Researcher: The target is the periplasmic component of an ABC-type phosphate/phosphonate transport system from Alphaproteobacteria, and the binder is a nanobody.

Target sequence: MHLVSIAMYVTARPLADATAEFWSFLRHELLQAGLTDLPEKLDQAVPYDEAWLRPDLLLSQTCGYPFATRLRGRVRLVATPVYDHPGCDGPLMRSFVIVRKNSSLRSLEDLRGTMAAINSPDSNSGSNLFRAAVAPLSQGGRFFDRIIETGSHGNSIAAVAEGRADSAAIDCVTYANIRRFDSDHVQEVRIIAETPKGPGLPFITSGDASDDRAFLLRRALRAAIKEPSLAAMRATLGLVDFSVLSEADYEPLLSLAGDALPPLKA

Starting design: EVQLVESGGGLVQPGGSLTLSCAASGSISGLYAMAWYRQAPGKKRELVAGIINGGGTGYMDSVKGRFTISRDNAKNSVYLQMNSLRAEDTAVYYCAALDAGYVILKYWGQGTLVTVSS

Predicted structure:
């Protein structure tokens, strides 16, 4: 039985239902194309970041920074989704920098010396793009006084809304999803800036997958974009297309790591 | 691709003023940020001042209050007004651009020499 795990944006019941409908369609297309041992349901037992390197992986979604770094050469890129949410530009995405709604902080330069929340240190959207946004203002390599690690974009929004952090950078697709489907904390924050853009969260398969498997996966993804009966599913996900990017298109994200930008914390 | 050309450097006495200009070959309104760096002989290049899309600015501590960065999108130009110049401000000054597009890319000018000496 192949492993299929699409979990990166599944943060609410409507998103889970739409993602399940998406897989059901892909499964049908892949069965028609002659693939076997396809699970009826998406996996919910394997942590999504462990699923990425499973030898039995058929399809998963990952973050661009892990793809460019620790997954490099170990997984095969299938396609990059194109979302139509605010902040998206084709397969490129940005993060929104948020503050508490009633905060006196108005601009990125006002964040100097304040406390930031990041979802994790290896997050492109929550950490690396935030560093890129403040780097031109960050003479001497220091900008924020403190940084807290929250574990998720949703937790970062909650931290800002509740005053446990002054600011955070939030993946624009995640922001749109939370605003629509779990809006309590997002109503208590506001966007003061947008980060530079980078390639989005790619769909991947096992590193040893054949060219034929990659072709069939891409064909199924394209069919899901064109299928009229999936229009409501696509609208729920904000999904409008797929782009087949290359590993070279993700390599520039390496410049956001290490010594390429000042640290968020002194 | 953006080409950057600096001008306005020269010899100036302590306490004097200079305005550095950076002319871009294309539109700067779509770039995320513009910045001035400087490099004194034998020293590492350091970020002096930056300006981001939307107008936020940052300055190194030793120049704060003396230097002002500004941009003119209609002229595709970035400026560094340097007042109350000191001997330690002597350096080659470089204009840089940070792309907001696909990935952060830095474009660099050729540099302009500022010498502050009696």
């Amino acid at each position: 039985m192949h492993l299929v795990s699409i979990a990166m944006y599944v943060t609410a019941r409507p998103l889970a239902d739409a993602t399940a409908e998406f897989w059901s369609f892909l499964r049908h297309e892949l069965l028609q194309a002659g693939l076997t041992d396809l699970p009826e349901k998406l996996d919910q037992a394997v942590p999504y970041d462990e699923a990425w390197l499973r030898p039995d992986l058929l399809l998963s979604q990952t973050c661009g920074y892990p793809f460019a770094t620790r997954l490099r050469g170990r997984v095969r890129l299938v396609a990059t989704p194109v979302y139509d949410h605010p902040g998206c530009d084709g397969p490129l995405m940005r993060s929104f920098v948020i503050v508490r709604k009633n905060s006196s902080l108005r601009s990125l330069e006002d964040l100097r010396g304040t406390m930031a929340a990041i979802n994790s240190p290896d997050s492109n959207s929550g950490s690396n793009l935030f560093r890129a946004a403040v780097a031109p203002l960050s003479q001497g390599g220091r900008f924020f006084d403190r940084i807290i690690e929250t574990g998720s974009h949703g937790n970062s929004i909650a931290a800002v809304a509740e005053g446990r952090a002054d600011s955070a950078a939030i993946d624009c697709v995640t922001y749109a999803n939370i605003r629509r489907f779990d809006s309590d904390h997002v109503q208590e924050v506001r966007i003061i800036a947008e980060t530079p853009k980078g390639p989005g969260l790619p769909f991947i398969t096992s590193g040893d997958a054949s060219d034929d498997r990659a072709f069939l996966l891409r064909r199924a993804l394209r069919a899901a974009i064109k299928e009229p009966s999936l229009a409501a599913m696509r609208a729920t996900l904000g999904l409008v297309d797929f782009s087949v990017l290359s590993e070279a298109d993700y390599e520039p994200l390496l410049s956001l790591a290490g010594d390429a930008l000042p640290p968020l914390k002194a | 691709e953006v080409q950057l050309v600096e001008s306005g450097g020269g010899l100036v006495q302590p306490g004097g003023s200079l305005t550095l200009s950076c002319a871009a070959s294309g539109s700067i309104s779509g770039l995320y940020a513009m910045a001035w760096y400087r490099q004194a002989p034998g020293k590492k290049r350091e970020l002096v001042a930056g300006i981001i899309n939307g107008g936020g600015t940052g300055y190194m501590d030793s120049v704060k209050g003396r230097f002002t960065i500004s941009r003119d999108n209609a002229k595709n130009s970035v400026y560094l007004q340097m007042n109350s110049l000191r001997a330690e401000d002597t350096a080659v000054y470089y204009c840089a651009a940070l792309d907001a597009g696909y990935v952060i890319l830095k474009y660099w000018g050729q540099g302009t020499l500022v010498t502050v000496s009696s």

How does this design sit on the target?

Modeller: Every structure and outcome here comes from computation, with no laboratory measurement behind it. Numbering runs sequentially along each chain rather than by an antibody scheme, and residues are the binder's unless marked as the target's.

In CDR1, Y32 hydrogen-bonds to the backbone of target A133 and rests against target P196. A33, framework L47 and CDR2's I52 gather around target P136, with I52 also reaching target L108 and L137. The backbones of T57 and Y59 hydrogen-bond to target E109 and Q139, respectively. In CDR3, Y102 lies against target L92 and P199 and hydrogen-bonds to target D249, V103 meets target P252, and I104 contacts target A132, P196 and L256.

Researcher: Call the best design so far the template. What does I52->F/G56->N/Y102->L/V103->Y do to it?

Modeller: It ranks far worse. The changes enlarge two nonpolar contact residues, add a side chain near target E109 and remove the tyrosine that bonds to target D249. No reliable pose emerges, and the four effects cannot be separated.

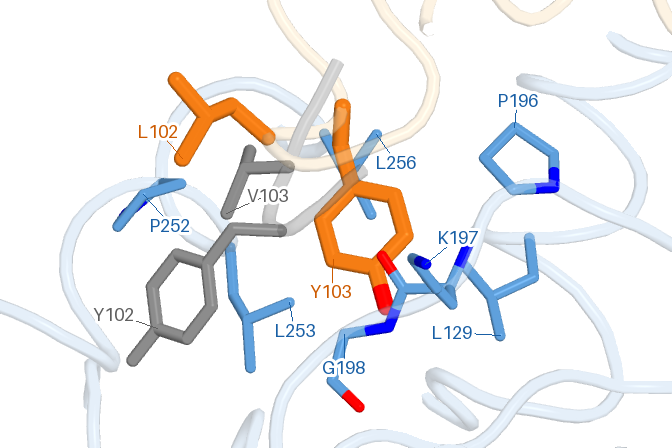
V103->Y and Y102->L near target P196, K197 and P252, with old side chains gray, new ones orange and target residues blue. Each close-up shows one of several predicted models, with close polar atoms joined by dashes; only those that persist from model to model count as bonds in the text.

Researcher: What about L98->G in CDR3?

Modeller: Predicted binding is sharply reduced. L98 only grazes target P136, so lost contact hardly explains it, and the variant's placement is uncertain. Perhaps leucine supports the loop's shape, which flexible glycine would loosen.

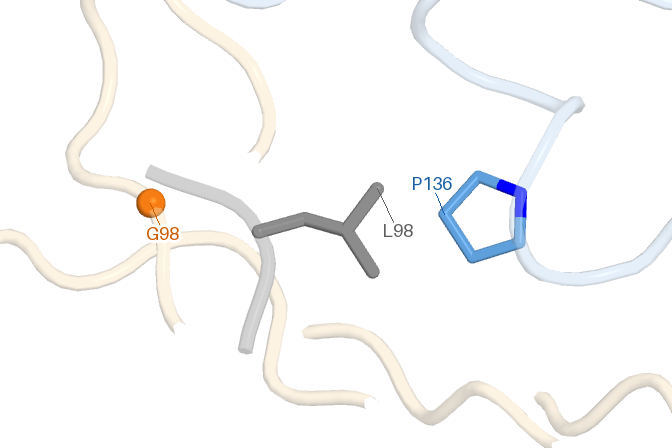
L98->G beside target P136.

Researcher: And G50->T/V103->H, in CDR2 and CDR3?

Modeller: The calculation strongly disfavors it and gives no dependable pose. Threonine may crowd target P136 and L137, which G50 just brushes, while histidine puts a polar ring where valine meets target P252. Either could be responsible.

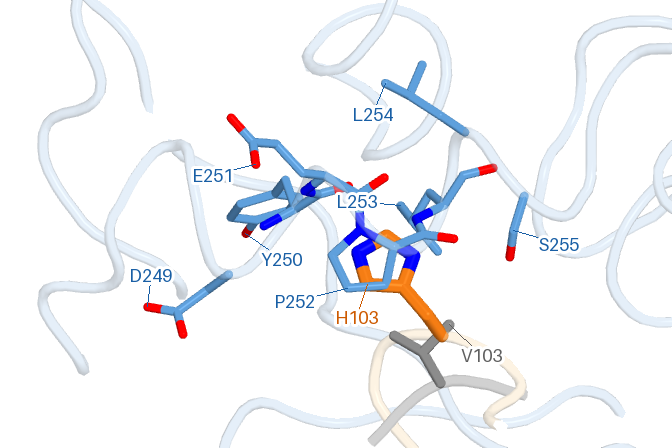
V103->H laid onto the template's pose, near target D249, P252 and L253.

Researcher: How does T57->Y in CDR2 fare?

Modeller: The modelled interaction gets weaker. T57 bonds to target E109 through its backbone, which tyrosine could also do. The ring may fit poorly, but without a trustworthy pose that is a guess.

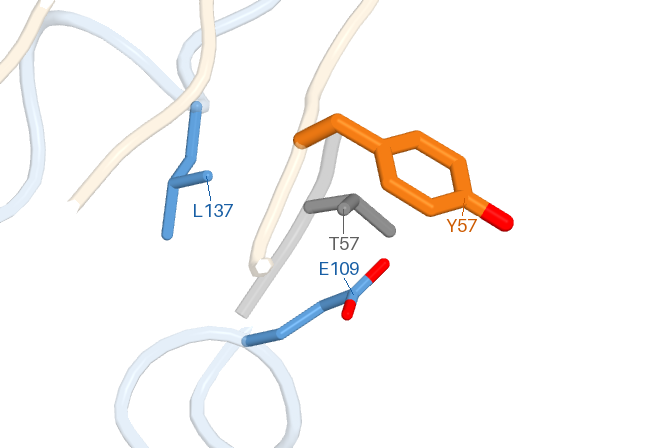
T57->Y with target E109 and L137.

Researcher: The next trial is I52->N/Y102->P.

Modeller: That ranks worse, with no clear placement. Asparagine is plausibly a poor partner for nonpolar target L108, P136 and L137. Proline removes the ring lying against target L92 and P199, and also constrains CDR3.

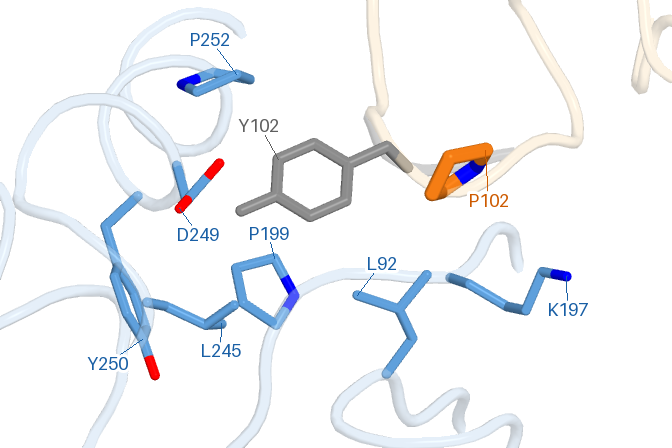
Y102->P near target L92, P199 and D249.

Researcher: What happens with Y32->H/G58->Y, in CDR1 and CDR2?

Modeller: The pair is predicted to be highly deleterious, and its contacts are unresolved. Histidine shrinks the ring against target A133 and P196, while tyrosine adds bulk where G58 skims target R112, L137 and Q139. This trial alone cannot apportion the loss.

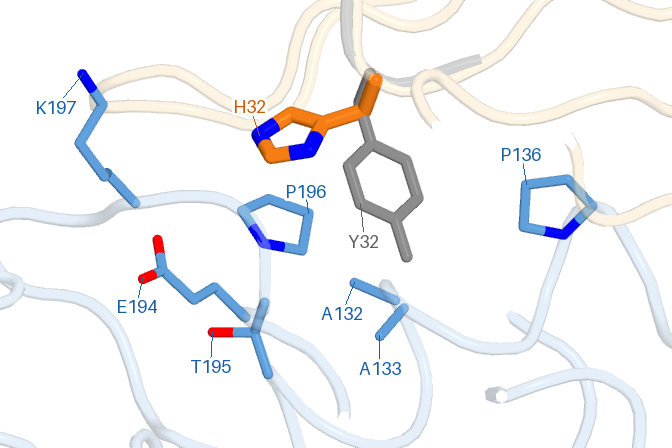
Y32->H laid onto the template's pose, near target A132, A133 and P196.

Researcher: And A100->L in CDR3?

Modeller: Predicted binding is reduced. Alanine makes only glancing contact with target P196 and K197, and the leucine variant has no settled pose. Extra nonpolar bulk seems unhelpful here.

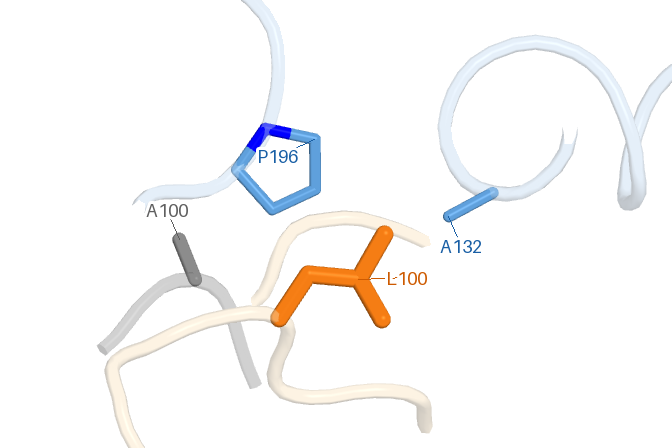
A100->L with target A132 and P196.

Researcher: What about G50->S/I52->T, both in CDR2?

Modeller: The modelled interaction gets much weaker. Both changes bring hydroxyls toward target P136 and L137, where burying them without hydrogen-bond partners could be costly. That is an inference, since the new geometry is uncertain.

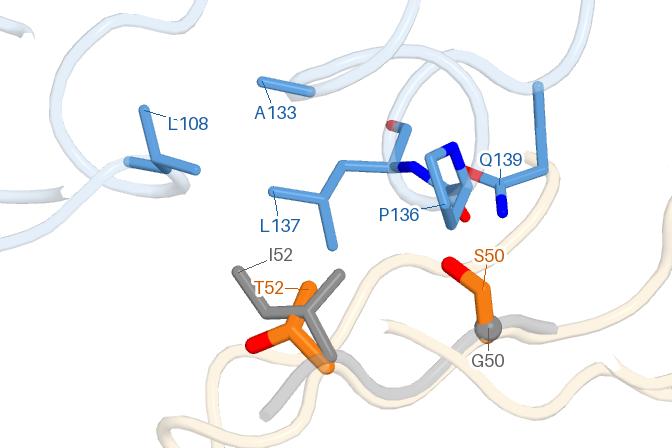
I52->T and G50->S laid onto the template's pose, near target L108, P136 and L137.

Researcher: How about A33->G/I52->N/Y102->P/V103->I, across all three CDRs?

Modeller: It ranks far worse and cannot be placed reliably. It repeats a disfavored pair, removes the methyl against target P136 and enlarges the residue on target P252. The additions may deepen the loss, but neither is isolated.

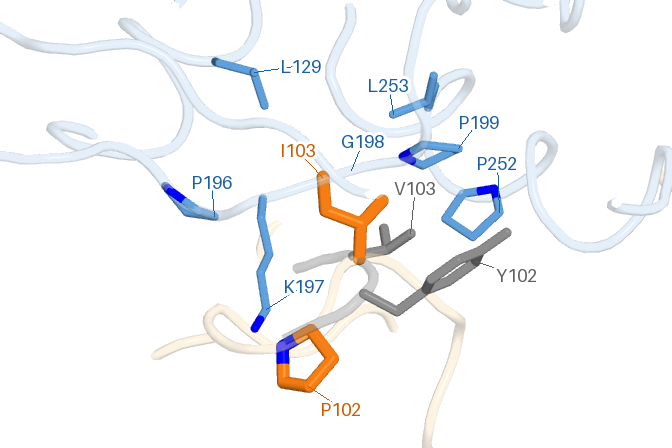
V103->I and Y102->P near target G198, P199 and P252.

Researcher: What does G30->S/Y32->H/L105->R/K106->M do, in CDR1 and CDR3?

Modeller: Predicted binding is improved, and this becomes the template. Positions 105 and 106 previously had no lasting contact. Now R105 leans on target P252, while M106 lies against target S255 and L261 and bonds to that serine through its backbone. H32 keeps tyrosine's contacts, and position 30 still makes no steady ones.

Elsewhere, L47 gains target P262, L98 gains target A132 and A100 settles against target P196, while I52 loses target L108 and Y102 loses a hydrogen bond to target D249. The wider CDR3 footprint is a plausible cause, though no single change can be credited. Histidine's presence here also casts suspicion on G58->Y in the earlier pair.

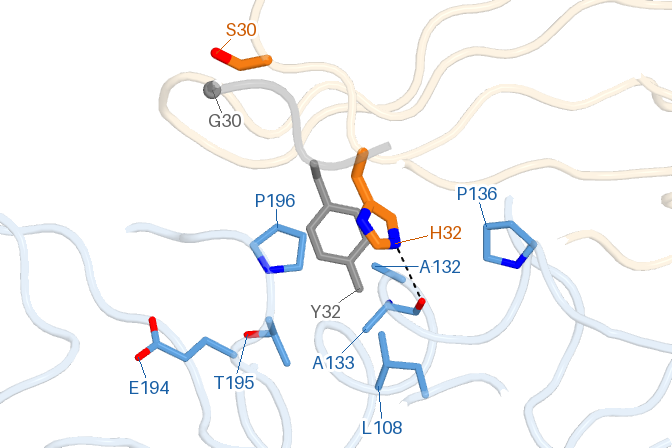
Y32->H and G30->S, with target A132, A133 and P196.

Researcher: And M106->L?

Modeller: It is predicted to be about neutral, so the template keeps methionine. Leucine preserves the backbone bond and the contacts with target S255 and L261, adding target A260. Either nonpolar side chain appears to serve.

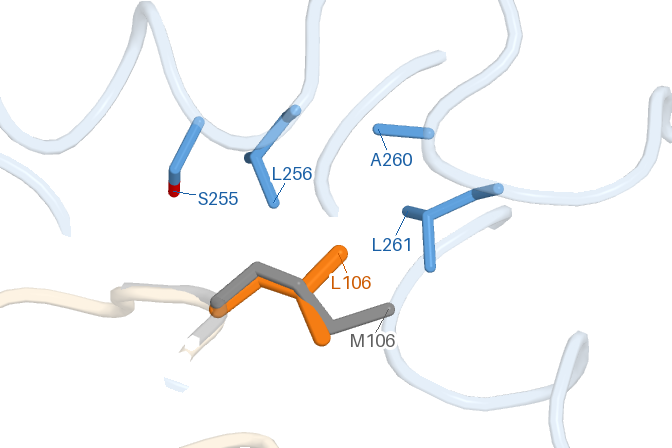
M106->L among target S255, L256, A260 and L261.

Researcher: What about G101->S in CDR3?

Modeller: It ranks better and is carried forward. Serine, like glycine, only brushes target K197, so the local contact doesn't explain it. However, H32 gains a hydrogen bond to the backbone of target A132 and L98 gains target P136 and L261, while I104 loses target L129. Serine may bias the loop toward a better-fitting shape.

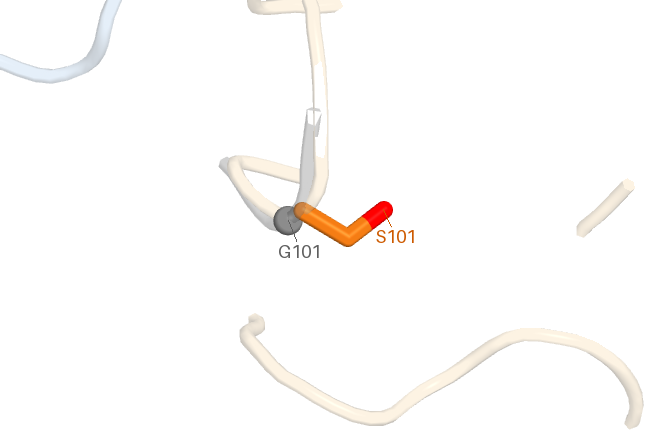
G101->S, with no target residue close enough to draw.

Researcher: How does G58->A/Y102->R fare?

Modeller: It is heavily disfavored by the calculation, with no convincing pose. Arginine replaces a ring resting on target L92, and alanine adds a methyl close to target R112 and L137. Both variants replacing G58 fare badly, hinting at limited room, though each carries another change.

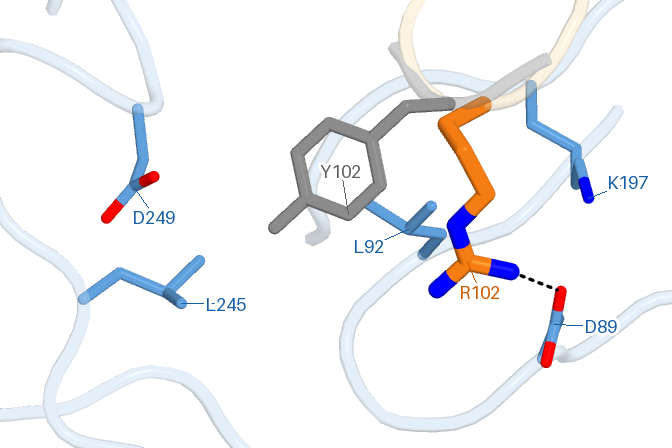
Y102->R near target D89, L92 and D249.

Researcher: And A100->E?

Modeller: The modelled interaction gets stronger, and E100 joins the template. Glutamate keeps alanine's contact with target P196 and adds a salt bridge to target R94. Since leucine is disfavored here, charge pairing is a likelier reason than size.

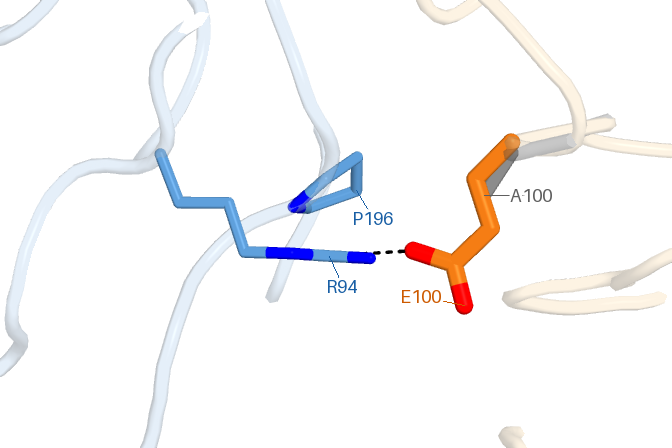
A100->E with target R94 and P196.

Researcher: What comes of H32->Y/Y102->K?

Modeller: The pair is predicted to be beneficial, and both changes are kept. The restored Y32 holds target A133 and P196 but lacks histidine's bond to target A132. K102 gives up tyrosine's packing against target L92 and its hydrogen bond to target D249, present in this template, and merely skims target L92 and K197. These contacts don't explain the gain, and neither change is isolated.

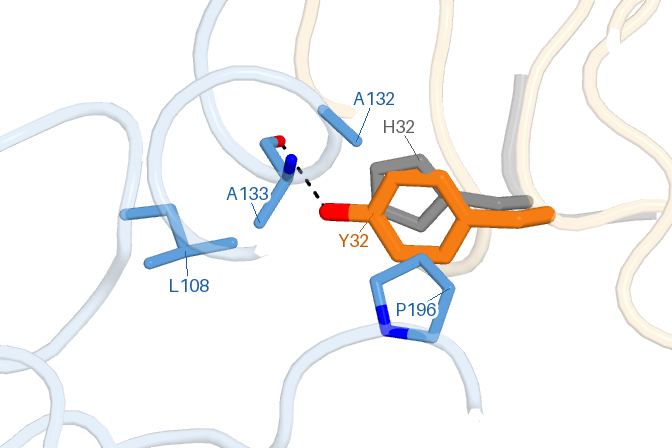
H32->Y near target A132, A133 and P196.

Researcher: What about E100->V?

Modeller: Predicted binding is greatly reduced. Valine touches target P196 but cannot form the salt bridge to target R94. Y32 also loses target P196, L98 loses target P136, and V103 loses target G198. This suggests the charge pair helps seat the surrounding interface.

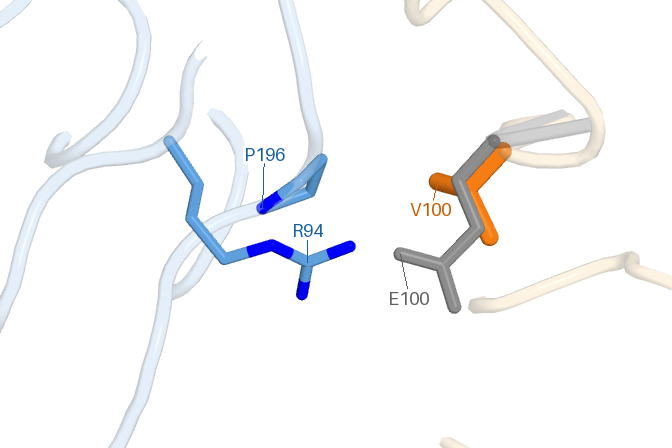
E100->V beside target R94 and P196.

Researcher: And G50->R?

Modeller: It ranks far worse, leaving the template as it is. G50 sits just within reach of target P136, and a long charged side chain probably cannot fit there, although no reliable pose confirms this. That agrees with the serine and threonine variants, and here the change stands alone.

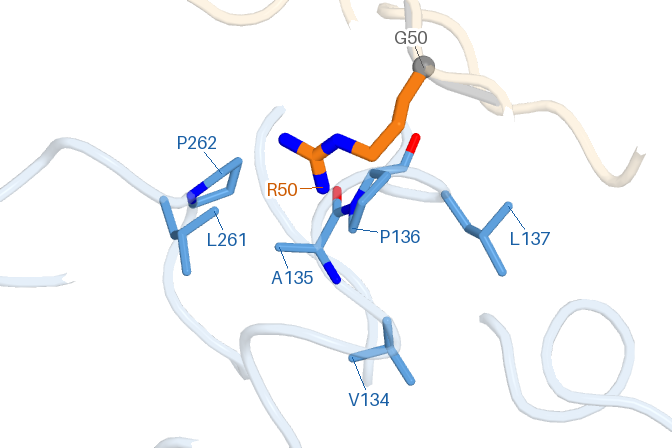
G50->R laid onto the template's pose, near target P136, L137 and P262.

Researcher: Which design is best overall?

Modeller: The one carrying G30->S/A100->E/G101->S/Y102->K/L105->R/K106->M, which ranks far better than the start and has a confidently predicted interface.

Its sequence is: EVQLVESGGGLVQPGGSLTLSCAASGSISSLYAMAWYRQAPGKKRELVAGIINGGGTGYMDSVKGRFTISRDNAKNSVYLQMNSLRAEDTAVYYCAALDESKVIRMYWGQGTLVTVSS

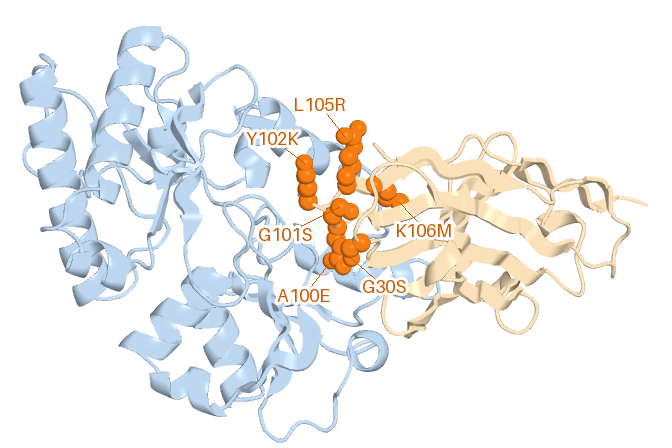
The whole final complex, with the target pale blue, the binder pale orange and side chains that differ from the start as orange spheres.

Researcher: So what does this target want from a binder?

Modeller: The predictions favor a nonpolar surround for target P136, made of A33, L47, I52 and L98, with a hydrogen-bonding ring at 32 against target A133 and P196. They favor glutamate at 100 opposite target R94, the best-supported specific interaction, and serine over glycine at 101.

Along CDR3, nonpolar V103 and I104 cover the target's P196 to P199 loop and the helix bearing target P252 and L256, with R105 alongside. Methionine or leucine at 106 meets target S255, A260 and L261, and framework Y37 and W108 also engage target A260. Position 102 need not stay aromatic, despite its starting contacts.

The predictions argue against replacing G50, cutting L98 to glycine, putting tyrosine at 57, or placing leucine or valine at 100. More tentatively, because the evidence comes from combined changes, they favor keeping isoleucine at 52, glycine at 58 and valine at 103.